Mutating a nanobody against a ribosomal subunit interface protein

The starting design is a nanobody that sits against a ribosomal subunit interface protein from the Parcubacteria group, possibly a single domain of it. All structures here are computer models, and effects on binding are predicted from them rather than measured.

Target: MKVNFTFKNLLPSERDFVQKYFSVDSKLGKIQSIVNRLNPDVTLEMHAEKFARKKAYKVSLLLQKPLNLFVFEDDHTLQEAIDLAKDKLLERLKKLWDKQKYNIGGRRQEVIRSV

Starting nanobody: QVQLVESGGGSVQAGGSLRLSCAASGNTSRIRAMGWFRQAPGKEREGVAALVTSDGRTYYADSVKGRFTVSLDNAKNTVYLQMNSLKPEDTALYYCAALDSFAGPPYFTDVNVDYWGQGTQVTVSA

This is the structural model for those sequences.
């Protein structure tokens, strides 16, 4: 699993914190393990944005096709926003893993589309 | 916490119409998308229609385009599914769904749903 970082309104020190903190914790290891079993070629897109006026951070995590998972969380601390986003993504990955283990007929389900 | 309560299900003959309602209550300000899934017996739950709460943009499964319309009443926090020209293959348990995170149509999947309703049965007789 490849990880790509994007940032908006973060200080250089905050960007360094995100890249270090996101990469070293055991939750990322659990995420990588499930993603690698489902589809090792996907990229995890990590976006962090600061809302200075509200003193809040928003963190989003996206896994593109074929996993199609998207979460975001916010908090007054960058660390907690990251932790909450990882927890939500891990929960959804576990559901996706359980679903694929049960329902592997190979048939794509109908998806919604633009009108 | 968000609670979703569906209503409006029932039995109808082919070619008929039904309108489903889903009232949302609780902390609804974080909801980014609402919509409908359905599950026929022996099949996986599938997305039917979705609405983006910020701009009202809508998306539909190909099997329902032109027949179903999803809409939102912001004042009541209620999403609707108007179902016209119903077919026997539309027979299913219909679920209201709400998502705190939505990045577009591919992400309207059961694993991305944050809140589910209890479901309401729709039965279409030939």
């Amino acid at each position: 699993m490849k990880v790509n970082f994007t940032f908006k309104n973060l200080l250089p020190s905050e960007r360094d914190f995100v890249q270090k903190y996101f990469s070293v914790d055991s939750k990322l290891g659990k995420i990588q393990s499930i993603v690698n079993r489902l589809n090792p070629d996907v990229t995890l897109e990590m976006h962090a944005e600061k809302f200075a006026r509200k003193k809040a951070y928003k963190v989003s995590l996206l896994l593109q096709k074929p996993l199609n998972l998207f979460v975001f969380e916010d908090d007054h601390t960058l660390q907690e926003a990251i932790d909450l986003a990882k927890d939500k993504l891990l929960e959804r990955l576990k559901k996706l893993w359980d679903k694929q283990k049960y329902n592997i007929g190979g048939r794509r389900q109908e998806v919604i589309r633009s009108v | 916490q968000v609670q979703l309560v569906e209503s409006g299900g029932g039995s109808v003959q082919a070619g008929g119409s039904l309108r489903l309602s889903c009232a949302a209550s609780g902390n609804t300000s974080r909801i980014r998308a609402m919509g409908w899934f359905r599950q026929a017996p022996g099949k996986e739950r599938e997305g039917v229609a979705a609405l983006v709460t910020s701009d009202g943009r809508t998306y539909y499964a190909d099997s329902v385009k032109g027949r179903f319309t999803v809409s939102l009443d912001n004042a009541k926090n209620t999403v609707y599914l108007q179902m016209n020209s119903l077919k026997p293959e539309d027979t299913a348990l219909y679920y209201c769904a709400a998502l705190d995170s939505f990045a577009g149509p591919p992400y309207f999947t059961d694993v991305n749903v944050d809140y589910w309703g209890q479901g309401t049965q729709v039965t279409v007789s030939a």

Residues are numbered sequentially along each chain, not by an antibody scheme. The binder's CDR3 lies across a target strand running from Asn68 to Asp74 and a helix bearing Lys88, Arg92, Leu96 and Lys99. CDR1 reaches the strand at Glu73, while CDR2 and the framework hold the target's tail, from Gln109 to Val115. Each trial mutates the parent, the best design so far.

1. For tyrosine 107 to leucine, the predicted change in binding is a large decrease. The binder's Tyr107, in CDR3, rests on target Leu62, Asn68, Leu69 and Phe70, whereas the variant cannot be placed reliably. Leucine is hydrophobic too, but probably cannot cover this patch as a broad ring does.

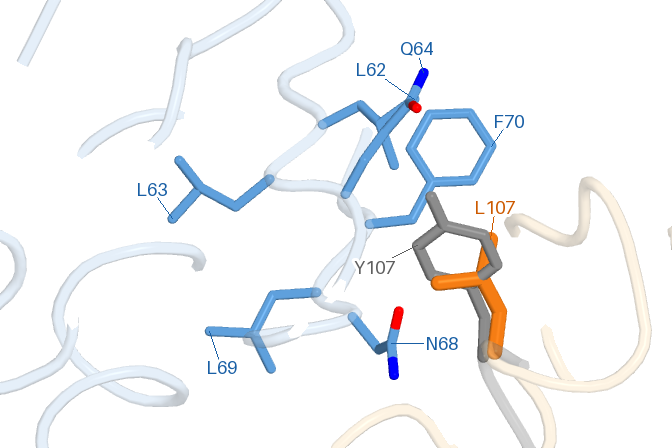
Tyrosine 107 to leucine near target Leu62, Asn68, Leu69 and Phe70, with the old side chain gray, the new one orange and target residues blue. These views use one predicted model apiece and draw its polar contacts as dashes; only those that persist from model to model count as bonds in the text.

2. Aspartate 100 to arginine has essentially no predicted effect on binding. This CDR3 residue trades a salt bridge with target Lys88 for packing against Phe72, and now puts a positive charge near that lysine. Binder Asn112 also loses a hydrogen bond to target Arg92, while binder Lys65 gains contact with Val115. Gains and losses may cancel.

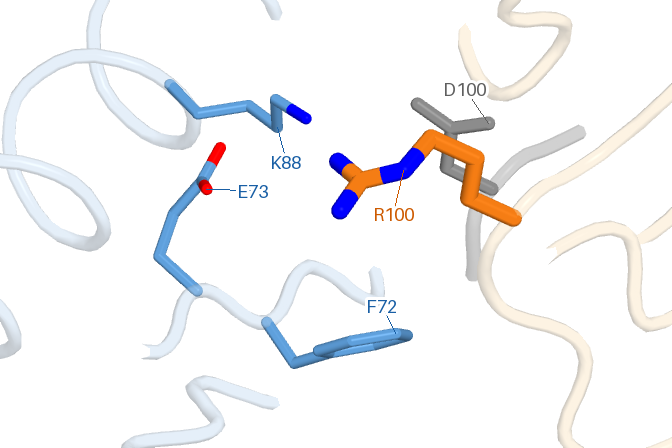
Aspartate 100 to arginine near target Phe72, Glu73 and Lys88.

3. If the binder instead changes aspartate 100 to tryptophan, the complex is expected to form about as readily. The ring meets target Phe72, while the Lys88 bridge and the same Asn112 bond disappear. The bridge to Lys88 seems replaceable.

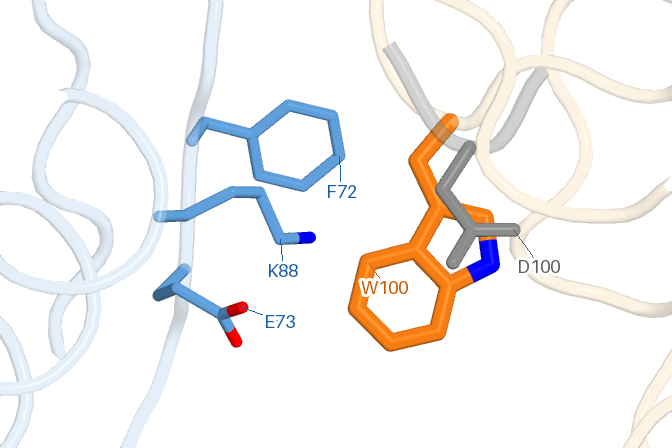
Aspartate 100 to tryptophan near target Phe72, Glu73 and Lys88.

4. Against this target, asparagine 112 to glutamine makes for a better predicted binder. Both CDR3 amides touch target Leu69 and hydrogen-bond to Arg92, but glutamine bonds to the backbone of Phe70 instead of Asn68. Its extra methylene may give a better reach to the strand, outweighing the loss of a backbone bond to Arg92 and of binder Asp114's bridge to Lys88. This variant becomes the parent.

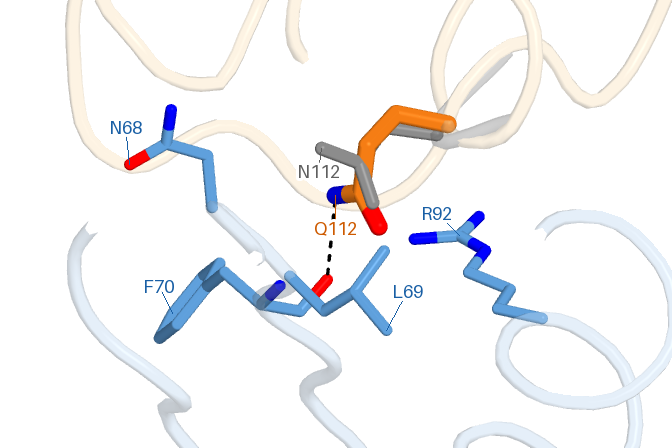
Asparagine 112 to glutamine near target Asn68, Leu69, Phe70 and Arg92.

5. The variant combining arginine 30 to tryptophan with tyrosine 107 to phenylalanine looks, in the model, like a worse binder than the parent. Phe107 keeps the tyrosine's partners, but in CDR1 the salt bridge from Arg30 to target Glu73 gives way to no lasting contact. That loss is the likelier cause, though this pair cannot separate the two.

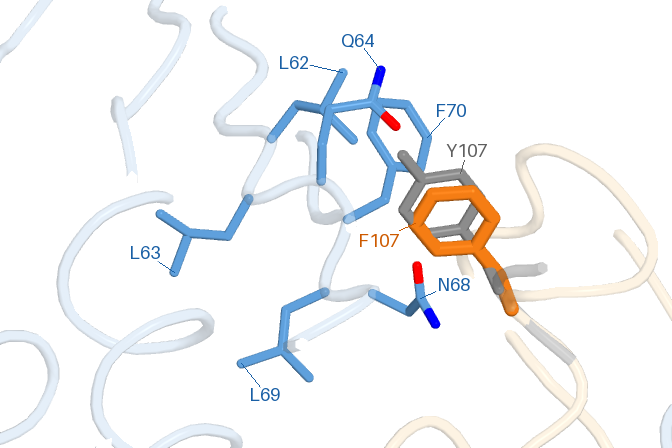
Tyrosine 107 to phenylalanine near target Leu62, Asn68, Leu69 and Phe70.

6. With proline 106 to glutamate, computed binding shows no clear change. The CDR3 proline only grazes target Asn68. Glutamate lies more closely against it but finds no charged partner, which may be why it adds nothing.

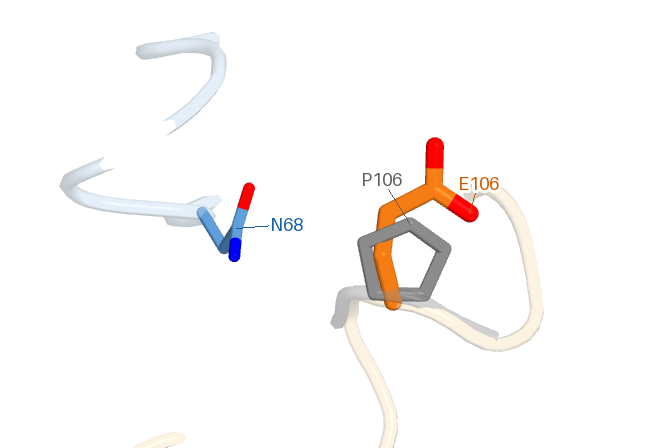
Proline 106 to glutamate beside target Asn68.

7. Alanine 103 to isoleucine together with valine 111 to aspartate has a strongly unfavorable predicted effect. In the parent's CDR3, Ala103 touches target Phe70, and Val111 leans on Lys95 and Leu96. The variant has no dependable placement. Isoleucine may crowd the strand, or aspartate may put a charge against a hydrophobic surface.

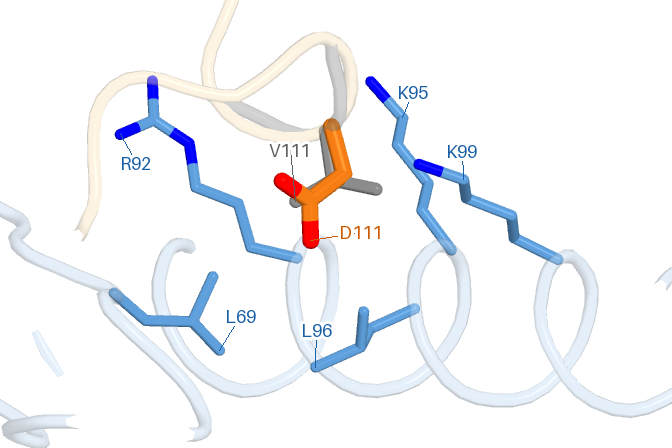
Valine 111 to aspartate, laid onto the parent's pose, near target Arg92, Lys95, Leu96 and Lys99.

8. If the binder changes both tyrosine 59 to glycine and tyrosine 107 to glycine, the complex is predicted to form far less readily. Tyr59, in CDR2, covers target Ile112, Arg113 and Ser114, while Tyr107 covers the strand. Removing both rings strips packing from separate sites, and no convincing pose remains. Their individual shares are unknown.

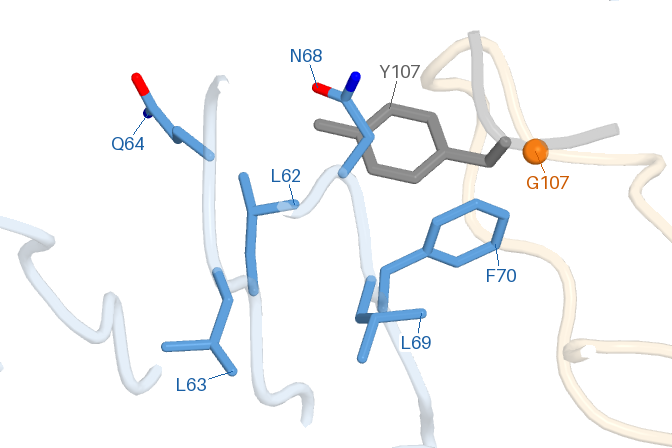
Tyrosine 107 to glycine near target Leu62, Asn68, Leu69 and Phe70.

9. Serine 101 to valine with aspartate 110 to glutamate, both in CDR3, makes for a worse binder in the prediction. Glu110 preserves the salt bridge to target Lys99. Val101 still touches Phe70 and Phe72 but loses Val71 and, lacking a hydroxyl, the hydrogen bond to Phe72's backbone. Binder Arg30 also parts from Glu73, and binder Glu44 from Asn103. The hydroxyl is a plausible cause, but neither mutation is isolated.

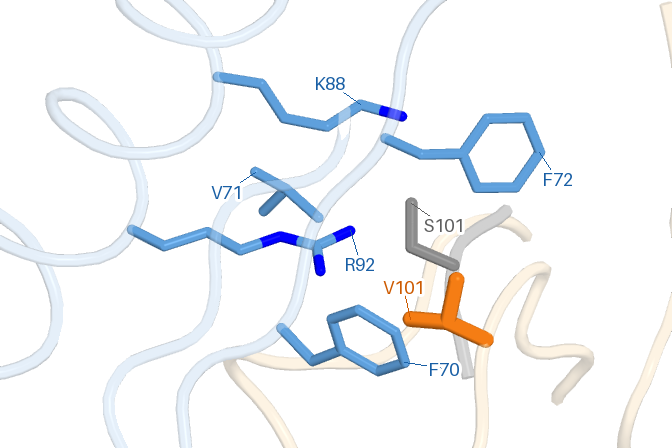
Serine 101 to valine near target Phe70, Val71 and Phe72.

10. The variant with only arginine 30 to tryptophan looks like a weaker predicted binder than the parent. The bridge to target Glu73 goes, the tryptophan finds no stable partner, and the pose shifts. Leaving Glu73 unpaired appears costly, and could account for trial 5.

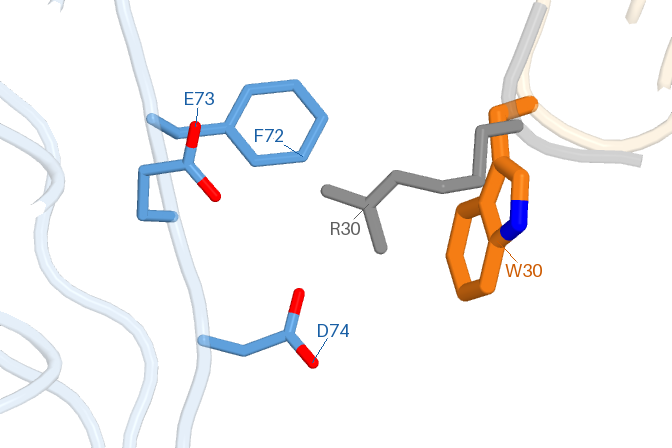
Arginine 30 to tryptophan near target Phe72, Glu73 and Asp74.

11. For valine 111 to isoleucine, predicted binding stays about level. The larger side chain adds target Arg92 and Lys99 to its contacts with Lys95 and Leu96. However, binder Asp110 loses packing against Lys99, and Glu44 its bond to Asn103. The helix seems to accept extra hydrophobic bulk without rewarding it.

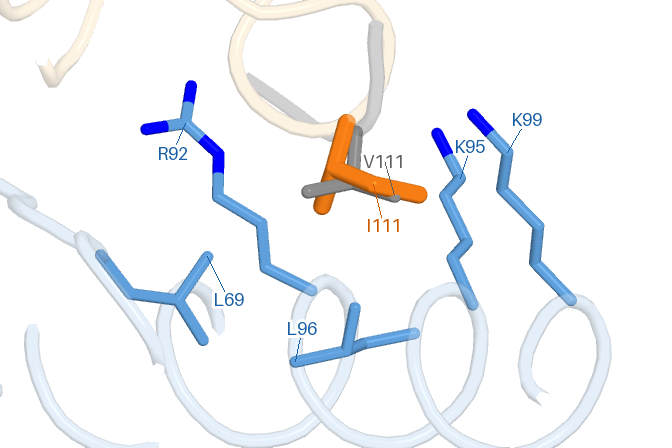
Valine 111 to isoleucine near target Arg92, Lys95, Leu96 and Lys99.

12. Serine 101 to tyrosine has an unfavorable computed effect on binding. The ring lies against target Leu62 and Phe70, abandoning Val71 and the backbone bond to Phe72. Binder Ala103 leaves Phe70, Arg30 leaves Glu73 and Glu44 leaves Asn103. New contacts with Phe72 and Lys88 elsewhere do not compensate, suggesting that this position suits a small hydrogen-bonding residue.

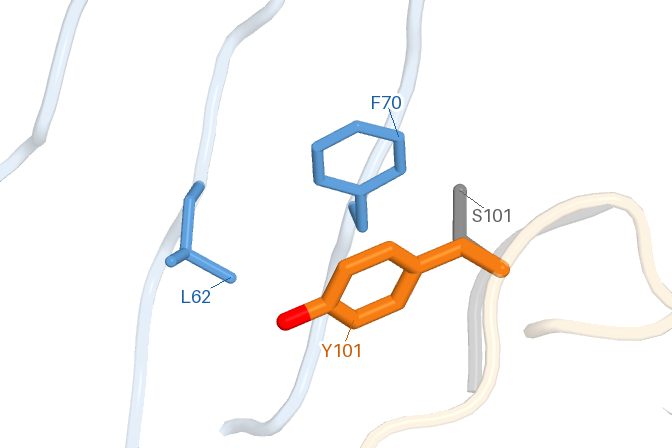
Serine 101 to tyrosine near target Leu62 and Phe70, with the old binder laid onto the new pose.

13. If the binder takes serine 101 to arginine and proline 105 to isoleucine, the complex is expected to form much less readily. The parent's Ser101 fits against the strand, and Pro105, also in CDR3, against target Ile112. The variant's placement is uncertain. Arginine may be too bulky, or losing proline may loosen the loop.

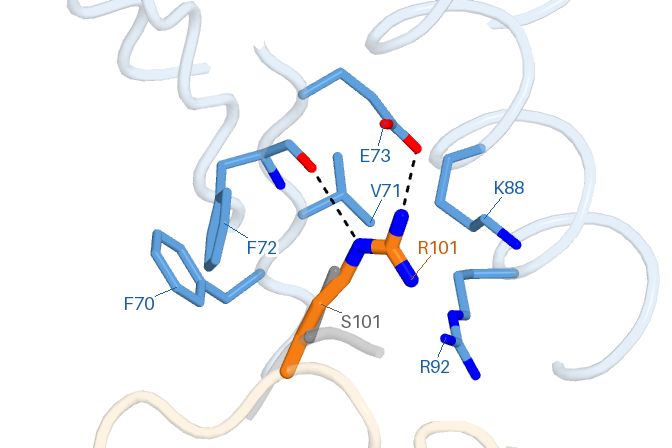
Serine 101 to arginine near target Phe70, Val71, Phe72 and Glu73.

14. Proline 106 to alanine makes for an essentially unchanged binder in the model. Like proline, alanine merely brushes target Asn68. Together with trial 6, this suggests a tolerant position at the edge of the interface.

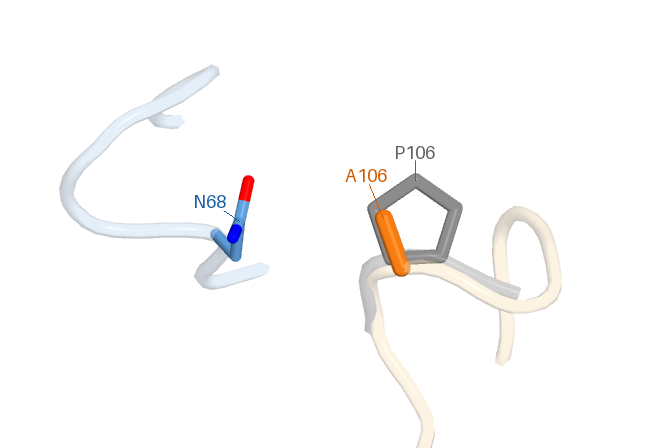
Proline 106 to alanine beside target Asn68.

15. The variant with alanine 103 to proline and tyrosine 107 to leucine looks like a far worse predicted binder than the parent. Both original residues touch target Phe70, and without them no reliable pose emerges. Leucine alone did this to the starting design, so the proline's effect cannot be judged.

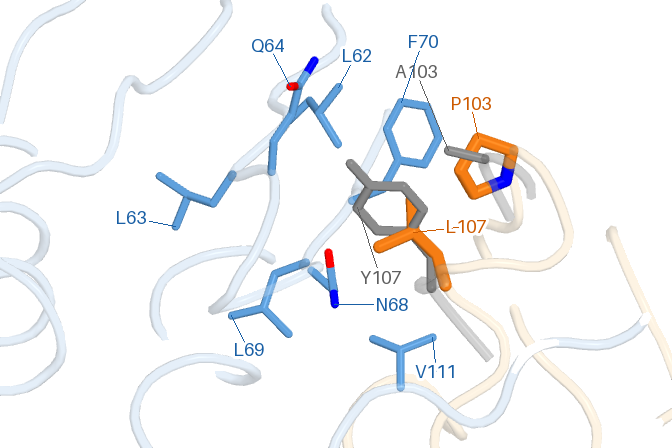
Tyrosine 107 to leucine and alanine 103 to proline near target Leu62, Asn68, Leu69 and Phe70.

16. For arginine 30 to tryptophan with aspartate 100 to arginine, the predicted change in binding is an increase. Trp30 again makes no lasting contact. But where Asp100 hardly reached target Lys88, Arg100 lies against Phe72 and forms salt bridges with Glu73 and Asp74. Binder Ser101 loses Val71 and gains a bond to Phe70's backbone. Alone, the first mutation was predicted to hurt and the second, on the starting design, to be neutral. Removing Arg30 may free the acidic site for Arg100, although Gln112 could also contribute. This variant becomes the parent.

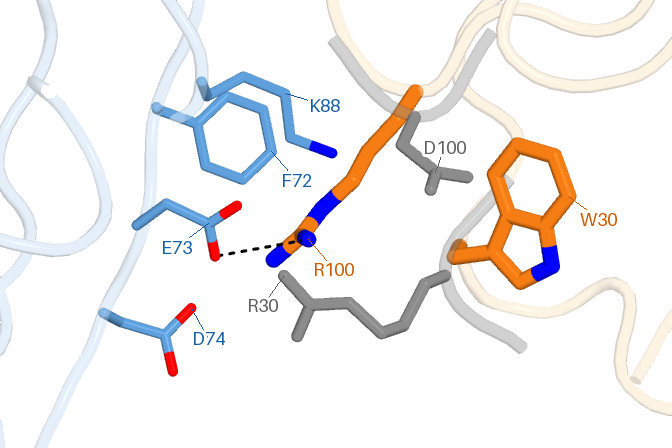
Aspartate 100 to arginine and arginine 30 to tryptophan near target Phe72, Glu73, Asp74 and Lys88.

17. Proline 106 to glutamate with glutamine 112 to asparagine has a strongly unfavorable predicted effect. Glu106 settles against target Asn68, as before. Asn112 bonds to Arg92 and to Asn68's backbone but gives up the bond to Phe70, and binder Arg100 now sits near the like-charged Lys88. Since Glu106 was neutral on an earlier parent, shortening residue 112 is the likelier cause.

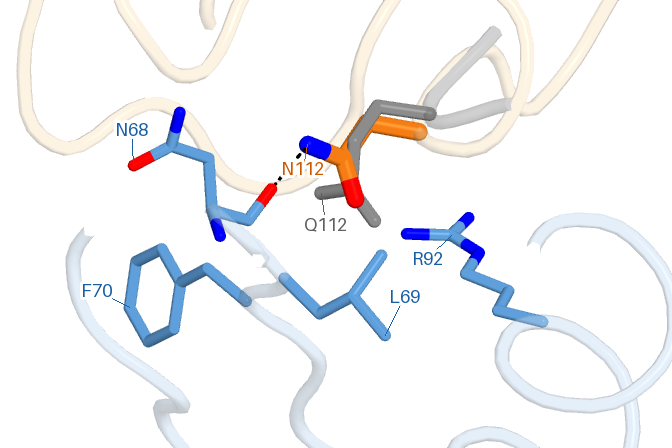
Glutamine 112 to asparagine near target Asn68, Leu69, Phe70 and Arg92.

The best design comes from trial 16 and carries Trp30, Arg100 and Gln112. It is predicted to bind far better than the start, with moderate confidence in the modelled interface.

Final nanobody: QVQLVESGGGSVQAGGSLRLSCAASGNTSWIRAMGWFRQAPGKEREGVAALVTSDGRTYYADSVKGRFTVSLDNAKNTVYLQMNSLKPEDTALYYCAALRSFAGPPYFTDVQVDYWGQGTQVTVSA

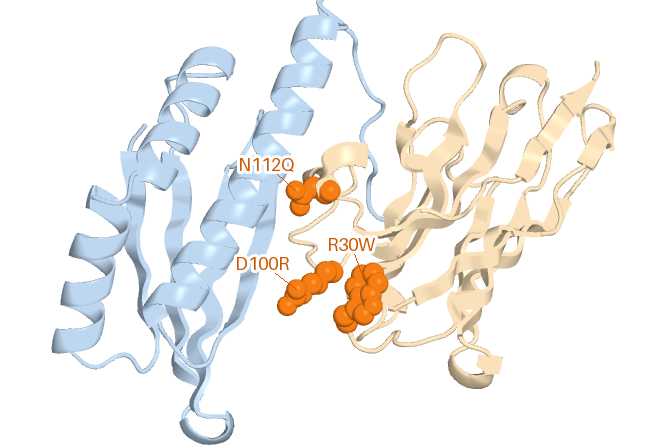
The final complex, with the target pale blue, the binder pale orange and side chains that differ from the start as orange spheres.

The predictions favor a binder that grips the target's strand with an aromatic ring at position 107, a small hydrogen-bonding serine at 101, and a glutamine at 112 that reaches Phe70's backbone. Target Glu73 wants a positive partner, best supplied here by Arg100, which also reaches Asp74 once Arg30 is replaced. On the helix, valine or isoleucine suits position 111, while binder Asp110 and Asp114 pair with Lys99 and Arg92. Binder Tyr59 and its neighbors hold the tail, though their contributions were not tested singly, and position 106 tolerates change. The models argue against losing the ring at 107, enlarging 101, shortening 112 or leaving Glu73 unpaired and, less certainly, against bulk at 103 or a charge at 111.